Q: The target is a fimbrial protein from Escherichia coli, possibly a single domain of it: MKKVYVFFILLLCSHACTADIPTEISKDLTVRVNILEPPCILKSITSDVSFGEFSMVDVISGKVVKDVTLGFQNCYTTNNINITFSGQDLSSKDNGLIVKNQDGSPSGILIKLLYSKDGSEIDLSKGYNIEAKKSVITNVMKAKVLPIYDNLVNYRSGDFKSSLGLTIQYN

The starting binder is a 117-residue nanobody: QVQLQESGGGLVQAGGSLRLSCKASGISSGIRFRTWYRQAPGKERELVALIFRNGQPFTVDSVKGRFTISRDNVQNTVYLEMNNLKPEDTAVYYCNARILRGYDSYWGQGTQVTVSS

Predicted starting complex, target first:
């Protein structure tokens, strides 16, 4: 009589999902299966934010804003989702993303992340907490382009890129 | 803590002039730039003019040549000289200040400008 242990869910079937159990398995076999609930996972994120074309007037007027949406699933057993921020463009001094021209020089604009509910700044050095314990979570931040110039001469709009790393911890 | 007080609005005939003032108080870190916005009934608030910390002014095309922004740093006051006023300039005019520390801004309560034909 051979003991059969089923320890893994079928998602690991890439090793031998059809590698068969011999047809000679006895009817006396006792099988115990523990099915784990699916973990809380990130299902979607706005991974590319394009602000399009904008002018200095648009930036000063606060019109250059885009949503950053995070979608999570299966978060019933998770208490909190903590997001921490990192990257070369992150400025802790300015609490924002430094934006560079195509040639790598400073553009004189900054991107801040804001809470969608009240428009207040997210402290990028402390991170961002989402209360969970729901099957589906949709969370929206706002990304806003702001000027950092003390004069008009150094302002440049147009093609620029910046990046931000997110580290997500489920608790 | 930052407070802005507008004054100088009122009723004026088309072709007339007004001078708006915006006095700032409670600023500990200085001002990055000062702006004038306006909002006509049923319209979105729009930029009119700004003055940078270095004194460089800017006005939008629709008022260029008619409106002039200036300031008095001793009085912490920004002015908007409005000449050759037109009925379409009728709006509530707001001043705004963006401070050096951070990127938040502060708003005044607004002053009404009404231009009669």
């Amino acid at each position: 009589m051979k003991k059969v242990y089923v320890f893994f869910i079928l998602l690991l079937c890439s090793h031998a999902c059809t590698a068969d159990i011999p047809t000679e398995i006895s009817k006396d076999l006792t099988v115990r299966v523990n099915i784990l609930e699916p973990p809380c996972i990130l299902k979607s994120i706005t991974s590319d934010v394009s602000f399009g074309e904008f002018s200095m007037v648009d930036v000063i007027s606060g019109k250059v804003v885009k949503d950053v949406t995070l979608g999570f699933q299966n978060c019933y057993t998770t208490n909190n989702i903590n997001i921490t921020f990192s990257g070369q463009d992150l400025s802790s001094k300015d609490n924002g993303l430094i934006v560079k021209n195509q040639d790598g020089s400073p553009s004189g604009i900054l991107i801040k992340l804001l809470y969608s509910k009240d428009g207040s700044e997210i402290d990028l050095s402390k991170g961002y907490n989402i209360e969970a314990k729901k099957s589906v979570i949709t969370n929206v931040m706002k990304a806003k382009v702001l000027p950092i110039y003390d004069n008009l001469v150094n302002y440049r709009s147009g093609d620029f890129k910046s990046s931000l790393g997110l580290t997500i911890q489920y608790n | 803590q930052v407070q802005l007080q507008e004054s100088g609005g009122g009723l004026v005939q088309a072709g007339g002039s007004l001078r708006l003032s915006c006095k700032a108080s409670g600023i500990s870190s200085g001002i990055r730039f000062r702006t004038w916005y306006r909002q006509a009934p049923g319209k979105e608030r729009e930029l009119v003019a700004l003055i940078f910390r270095n004194g460089q002014p800017f006005t939008v095309d629709s008022v260029k040549g008619r409106f002039t922004i200036s300031r008095d740093n001793v009085q912490n006051t920004v002015y908007l000289e409005m000449n050759n006023l037109k009925p379409e300039d009728t709006a509530v005019y707001y001043c705004n200040a963006r401070i050096l520390r951070g990127y938040d801004s502060y708003w005044g309560q607004g002053t009404q400008v009404t231009v009669s034909s």

How does it sit on the target?

A: Every structure and every effect of a mutation described here comes from computer prediction, not measurement. Numbering runs sequentially along each chain, without an antibody scheme.

The binder's Phe33, Leu47, Leu50 and Phe58 gather around the target's helical Val57 and Ile60, and framework Tyr37 hydrogen-bonds to Ile60's backbone. CDR1's Arg32 and much of CDR2 follow the target loop from Ile148 to Leu152. In CDR3, Tyr103 rests against the target's Leu110, Lys112, Leu146 and Ile148, while Asp104 sits near the like-charged target Glu121.

Q: Is the binder predicted to bind better with Y103V?

A: Yes, better. The pose shifts, and Val103 lies against the target's Leu114, Glu121 and Leu146, with a backbone hydrogen bond to Glu121. The binder's Arg32 and Tyr37 lose their hydrogen bonds, but its Phe52 and Arg98 reach target Ile60. The smaller side chain may let CDR3 settle more comfortably. This becomes the running best.

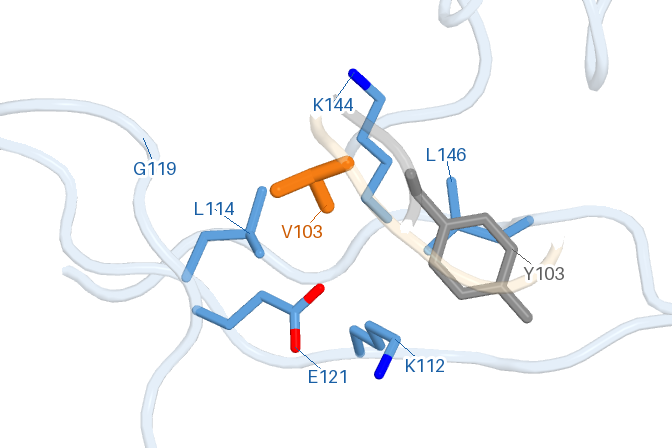
Y103V near target Lys112, Leu114, Glu121 and Leu146, with the old binder laid onto the new pose; old side chains are gray, new ones orange and target residues blue. Dashes in these pictures mark polar contacts in a single prediction; some don't hold up in repeat predictions, and the text doesn't count them.

Q: Should Q56S be considered a downgrade from the running best?

A: No, it is predicted to be a lateral move. CDR2's Gln56 touches target Leu152, while serine finds no lasting partner, so that contact seems dispensable. Gln56 stays.

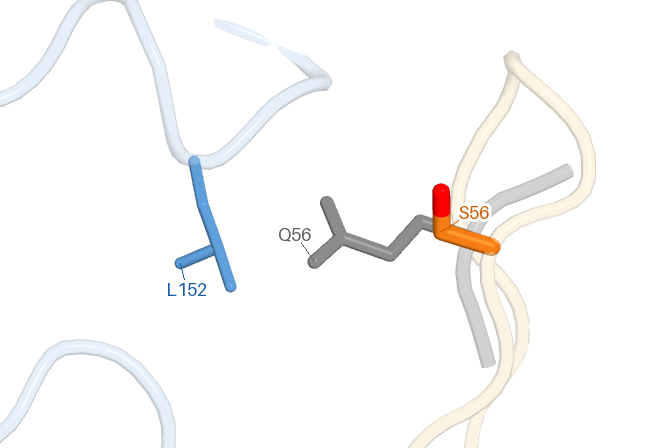
Q56S beside target Leu152.

Q: With F33R, does the binder hold onto the target any differently?

A: Yes, its predicted hold weakens. Phe33 spans the target's Ile60, Pro147 and Asp150, whereas arginine keeps only Ile60. The binder's Phe52, Arg98 and Arg101 each lose a contact too. A flexible, charged side chain probably suits this largely nonpolar spot poorly, and the mutation is dropped.

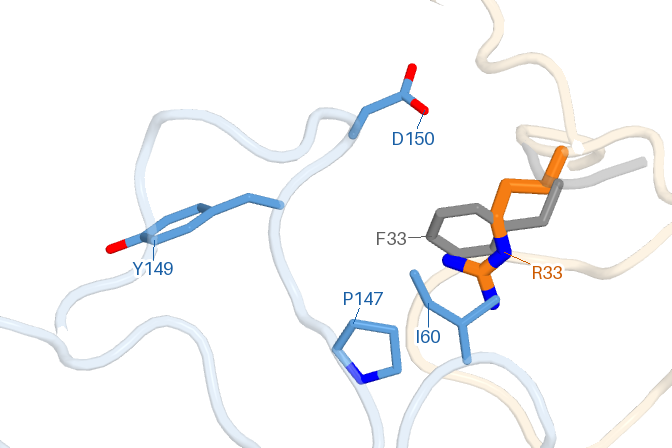
F33R among target Ile60, Pro147, Tyr149 and Asp150.

Q: Imagine the running best with F33Y, R98T, L100I and R101E. How would its affinity compare?

A: Predicted affinity is lower. Tyr33 keeps the target's Ile60 and Pro147, but all three mutated CDR3 residues disengage. Gone are Arg98's bond to target Ile60, Leu100's contacts from Pro147 to Asp150, and Arg101's salt bridge to target Asp94. Glutamate could be repelled by that aspartate, though no single mutation can be blamed. None is kept.

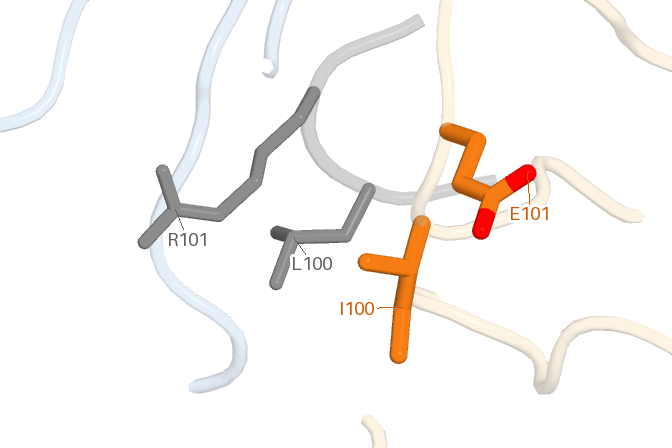
R101E and L100I, with the old binder laid onto the new pose and no target residue close enough to draw.

Q: Is the mutant with F52R, N54S and L100R predicted to be the better binder?

A: No, far worse. Before, Phe52 covers the target's Ile60 and Asp150 to Leu152, Asn54 grazes that loop, and Leu100 lines Pro147 to Asp150. The mutant cannot be placed reliably, so its contacts are unknown. Losing the central aromatic ring is a plausible cause, and the running best stands.

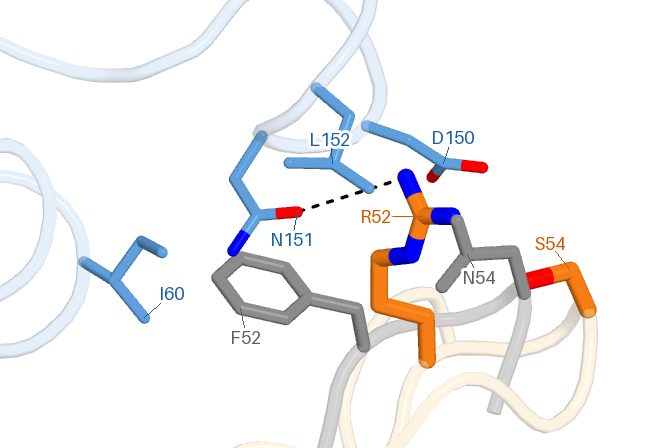
F52R and N54S near target Ile60, Asp150, Asn151 and Leu152.

Q: Do N54S, P57I and F58L together improve predicted binding?

A: Yes. Where Asn54 only brushed the target, Ser54 hydrogen-bonds to Asp150's backbone. Leu58 keeps the phenylalanine's contact with target Val57 and adds Leu152, whose backbone also bonds to the binder's Gln56. Binder position 57 makes no stable contact either way. CDR2 seems to fit more closely, and all three are carried forward with shared credit.

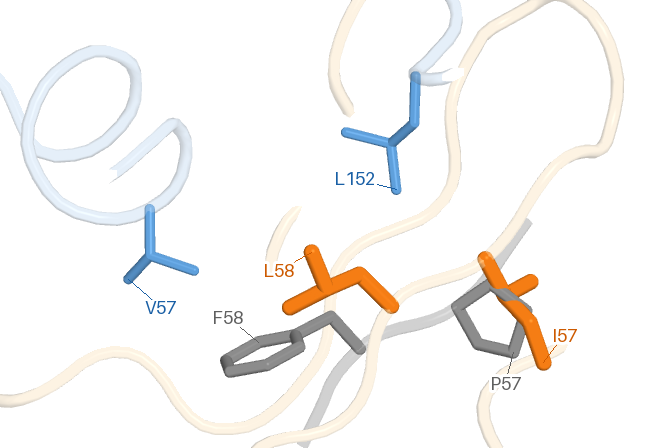
F58L and P57I near target Val57 and Leu152.

Q: Would R53K, Q56M and R101K be a downgrade?

A: Yes, a large predicted downgrade, with no trustworthy placement. Arg53 only skims target Asp150, but Gln56 bonds to target Leu152 and Arg101 pairs with target Asp94. Both lysines preserve the charge, so the old contacts do little to explain a drop this size. The set is discarded.

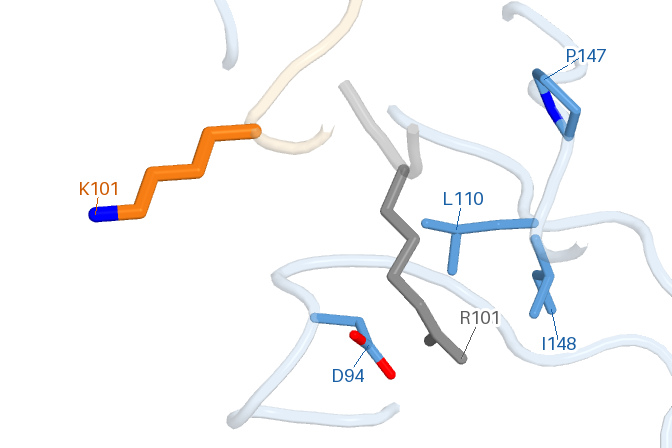
R101K near target Asp94, Leu110, Pro147 and Ile148, with the mutant laid onto the earlier pose.

Q: Does the hold change with F52L, L58W, L100Y and G102L?

A: Yes, it is predicted to weaken greatly, again leaving the pose uncertain. Phe52 loses its ring, and bulk is added at Leu58, by target Val57 and Leu152; at Leu100, along the target loop; and at Gly102, by target Lys112, Glu121 and Leu146. Either crowding or the missing ring could be responsible. Nothing is kept.

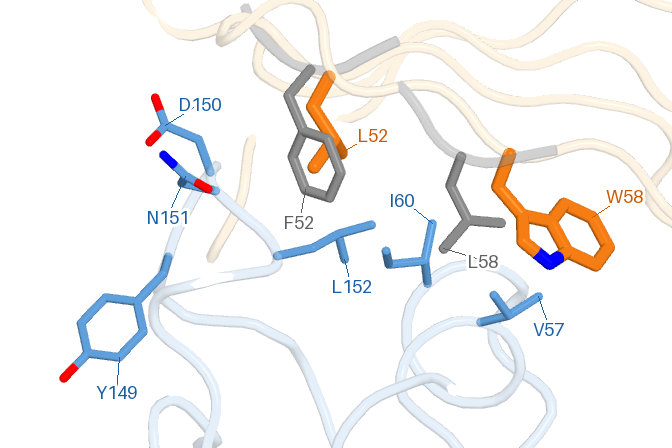
F52L and L58W near target Val57, Ile60 and Tyr149 to Leu152.

Q: How would affinity compare with only R32L?

A: It is expected to be roughly unchanged. Arg32's salt bridge to target Asp150 gives way to leucine contacts with Pro147 and Asp150, while the binder's Leu100 lets go of target Pro147 and Ile148. Gains and losses seem to cancel, and Arg32 stays.

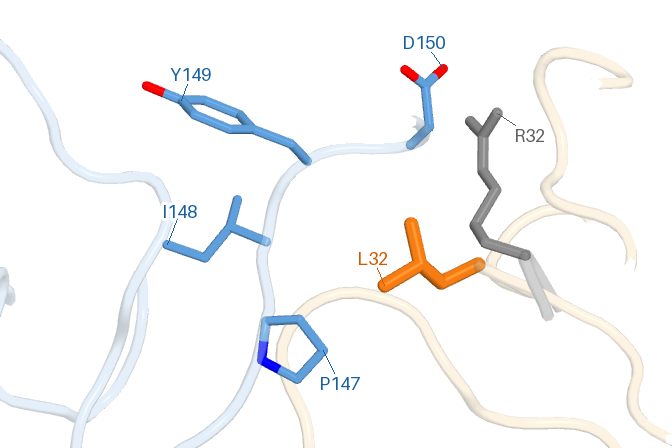
R32L beside target Pro147 to Asp150.

Q: Is the R32P, F33M, S54F and Q56L mutant predicted to be better?

A: No, worse. Met33 retains the target's Ile60 and Pro147, but Pro32 loses the salt bridge to Asp150, Phe54 the hydrogen bond to its backbone, and Leu56 the bond to Leu152. Removing these polar links together may be too costly. The running best is unchanged.

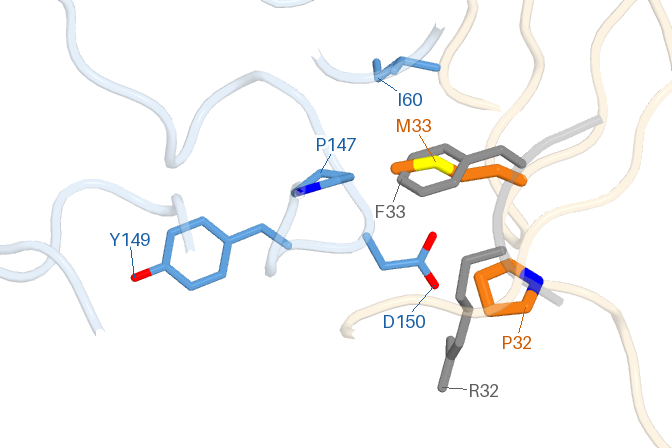
F33M and R32P near target Ile60, Pro147, Tyr149 and Asp150.

Q: Does it bind better with F33H, Q56S and L100V?

A: No, it is predicted to bind worse. His33 keeps target Ile60 but loses Pro147, Ser56 only grazes target Asn151 and Leu152, and Val100 leaves the loop that leucine lined. The binder's Arg32 and Arg101 also lose a polar link each. The combined loosening along this loop may explain the result, and the set is dropped.

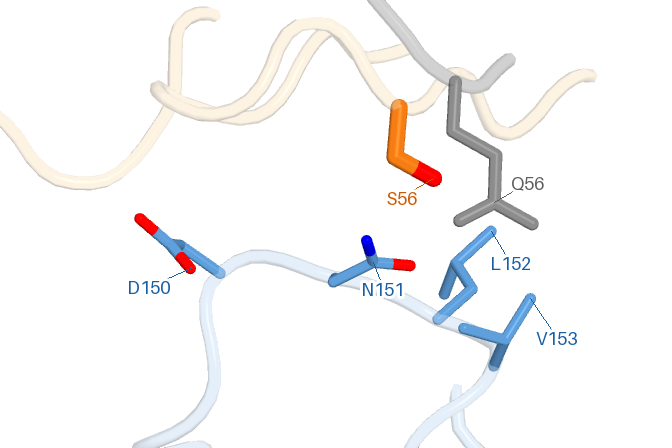
Q56S beside target Asp150 to Val153.

Q: Are Q56D, L100V and R101G a downgrade?

A: No, predicted binding is essentially level. Asp56 preserves the glutamine's contacts, while Val100 and Gly101 give up most of their predecessors', including the salt bridge to target Asp94. The binder's Arg32 gains hydrogen bonds to the backbone of target Pro147 and Ile148, perhaps compensating. The running best stays.

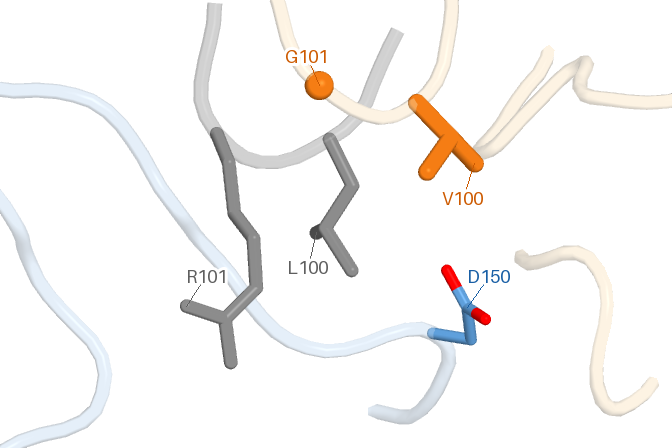
R101G and L100V with target Asp150, the old binder laid onto the new pose.

Q: Do R32L, Q56S, G102A and D104N alter the hold?

A: Yes, the predicted hold is stronger. Leu32 trades the salt bridge for contacts with target Ile148 and Asp150, and Ser56 touches only target Asn151. Ala102 grazes the same residues as glycine, and position 104 stays out of contact. R32L and Q56S were each neutral alone, so the CDR3 pair or the combination may matter, but the contacts don't explain the gain. All four enter the running best.

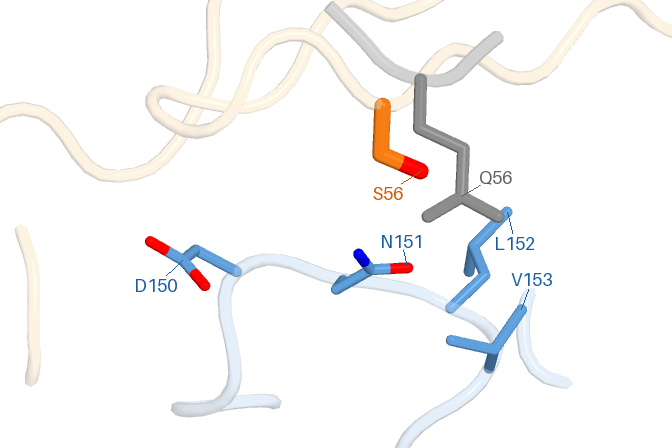
Q56S next to target Asp150, Asn151, Leu152 and Val153.

Q: How would affinity compare with F33H, L100R and R101G?

A: Predicted affinity is higher. Leu100 touched only target Ile148; Arg100 also bonds to its backbone and takes over the Asp94 salt bridge from Arg101. Gly101 keeps the backbone bond to target Lys112. His33 meets target Ile60 and Pro147 more lightly than phenylalanine, while the binder's Tyr37 regains Ile60 and Ser61. Each mutation appeared earlier in a mutant that brought no gain, so context matters: perhaps glycine makes room for the relocated arginine. All three are kept.

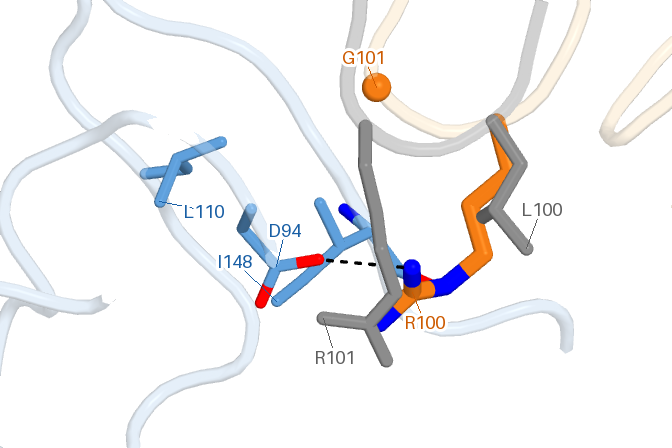
R101G and L100R near target Asp94, Leu110 and Ile148.

Q: Is L50F predicted to be the better binder?

A: Yes, better. Leu50 touches only target Ile60, whereas Phe50 spans Ile60 and Leu152. The neighbouring Phe52 also gains target Asn151 and Tyr155. The larger ring probably fills out this hydrophobic patch, and it is kept.

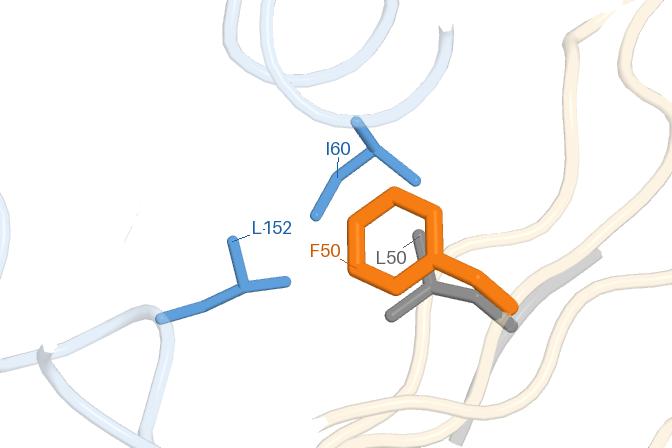
L50F with target Ile60 and Leu152.

Q: Which design is best overall?

A: That last mutant, which has a confidently modelled interface and is predicted to bind far better than the start. Its sequence is: QVQLQESGGGLVQAGGSLRLSCKASGISSGILHRTWYRQAPGKERELVAFIFRSGSILTVDSVKGRFTISRDNVQNTVYLEMNNLKPEDTAVYYCNARIRGAVNSYWGQGTQVTVSS

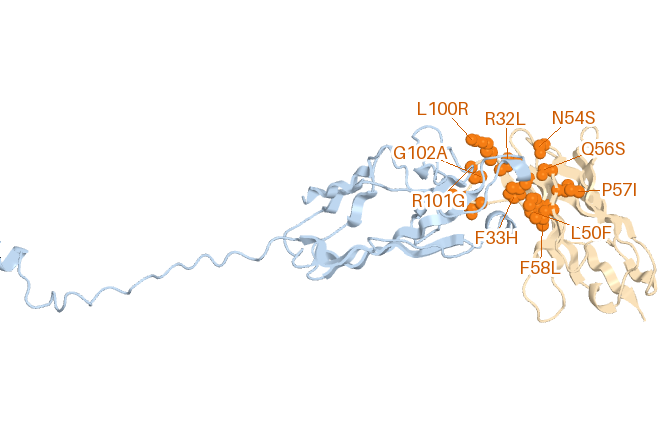
The final complex, with the target pale blue, the binder pale orange and side chains that differ from the start as orange spheres.

Q: What does this target want from a binder?

A: The predictions favor hydrophobic cover over the target's Val57, Ile60 and Leu152, supplied by the binder's Leu47, Phe50, Phe52 and Leu58. Along the target's Pro147 to Leu152 stretch, they favor a mix of nonpolar contact and polar links: binder Leu32, a small hydrogen-bonding Ser54, and Arg53 facing Asp150. Binder position 56 is more forgiving.

In CDR3, they favor a compact valine at 103 near target Leu114, and an arginine reaching target Asp94, with the best design placing it at 100 beside Gly101. Only Y103V and L50F show gains on their own.

They disfavor arginine at binder position 33. With less certainty, since these changes came in groups, they also disfavor replacing Phe52, adding bulk at 58, 100 and 102 together, putting glutamate at 101, or stripping several links to the target loop at once.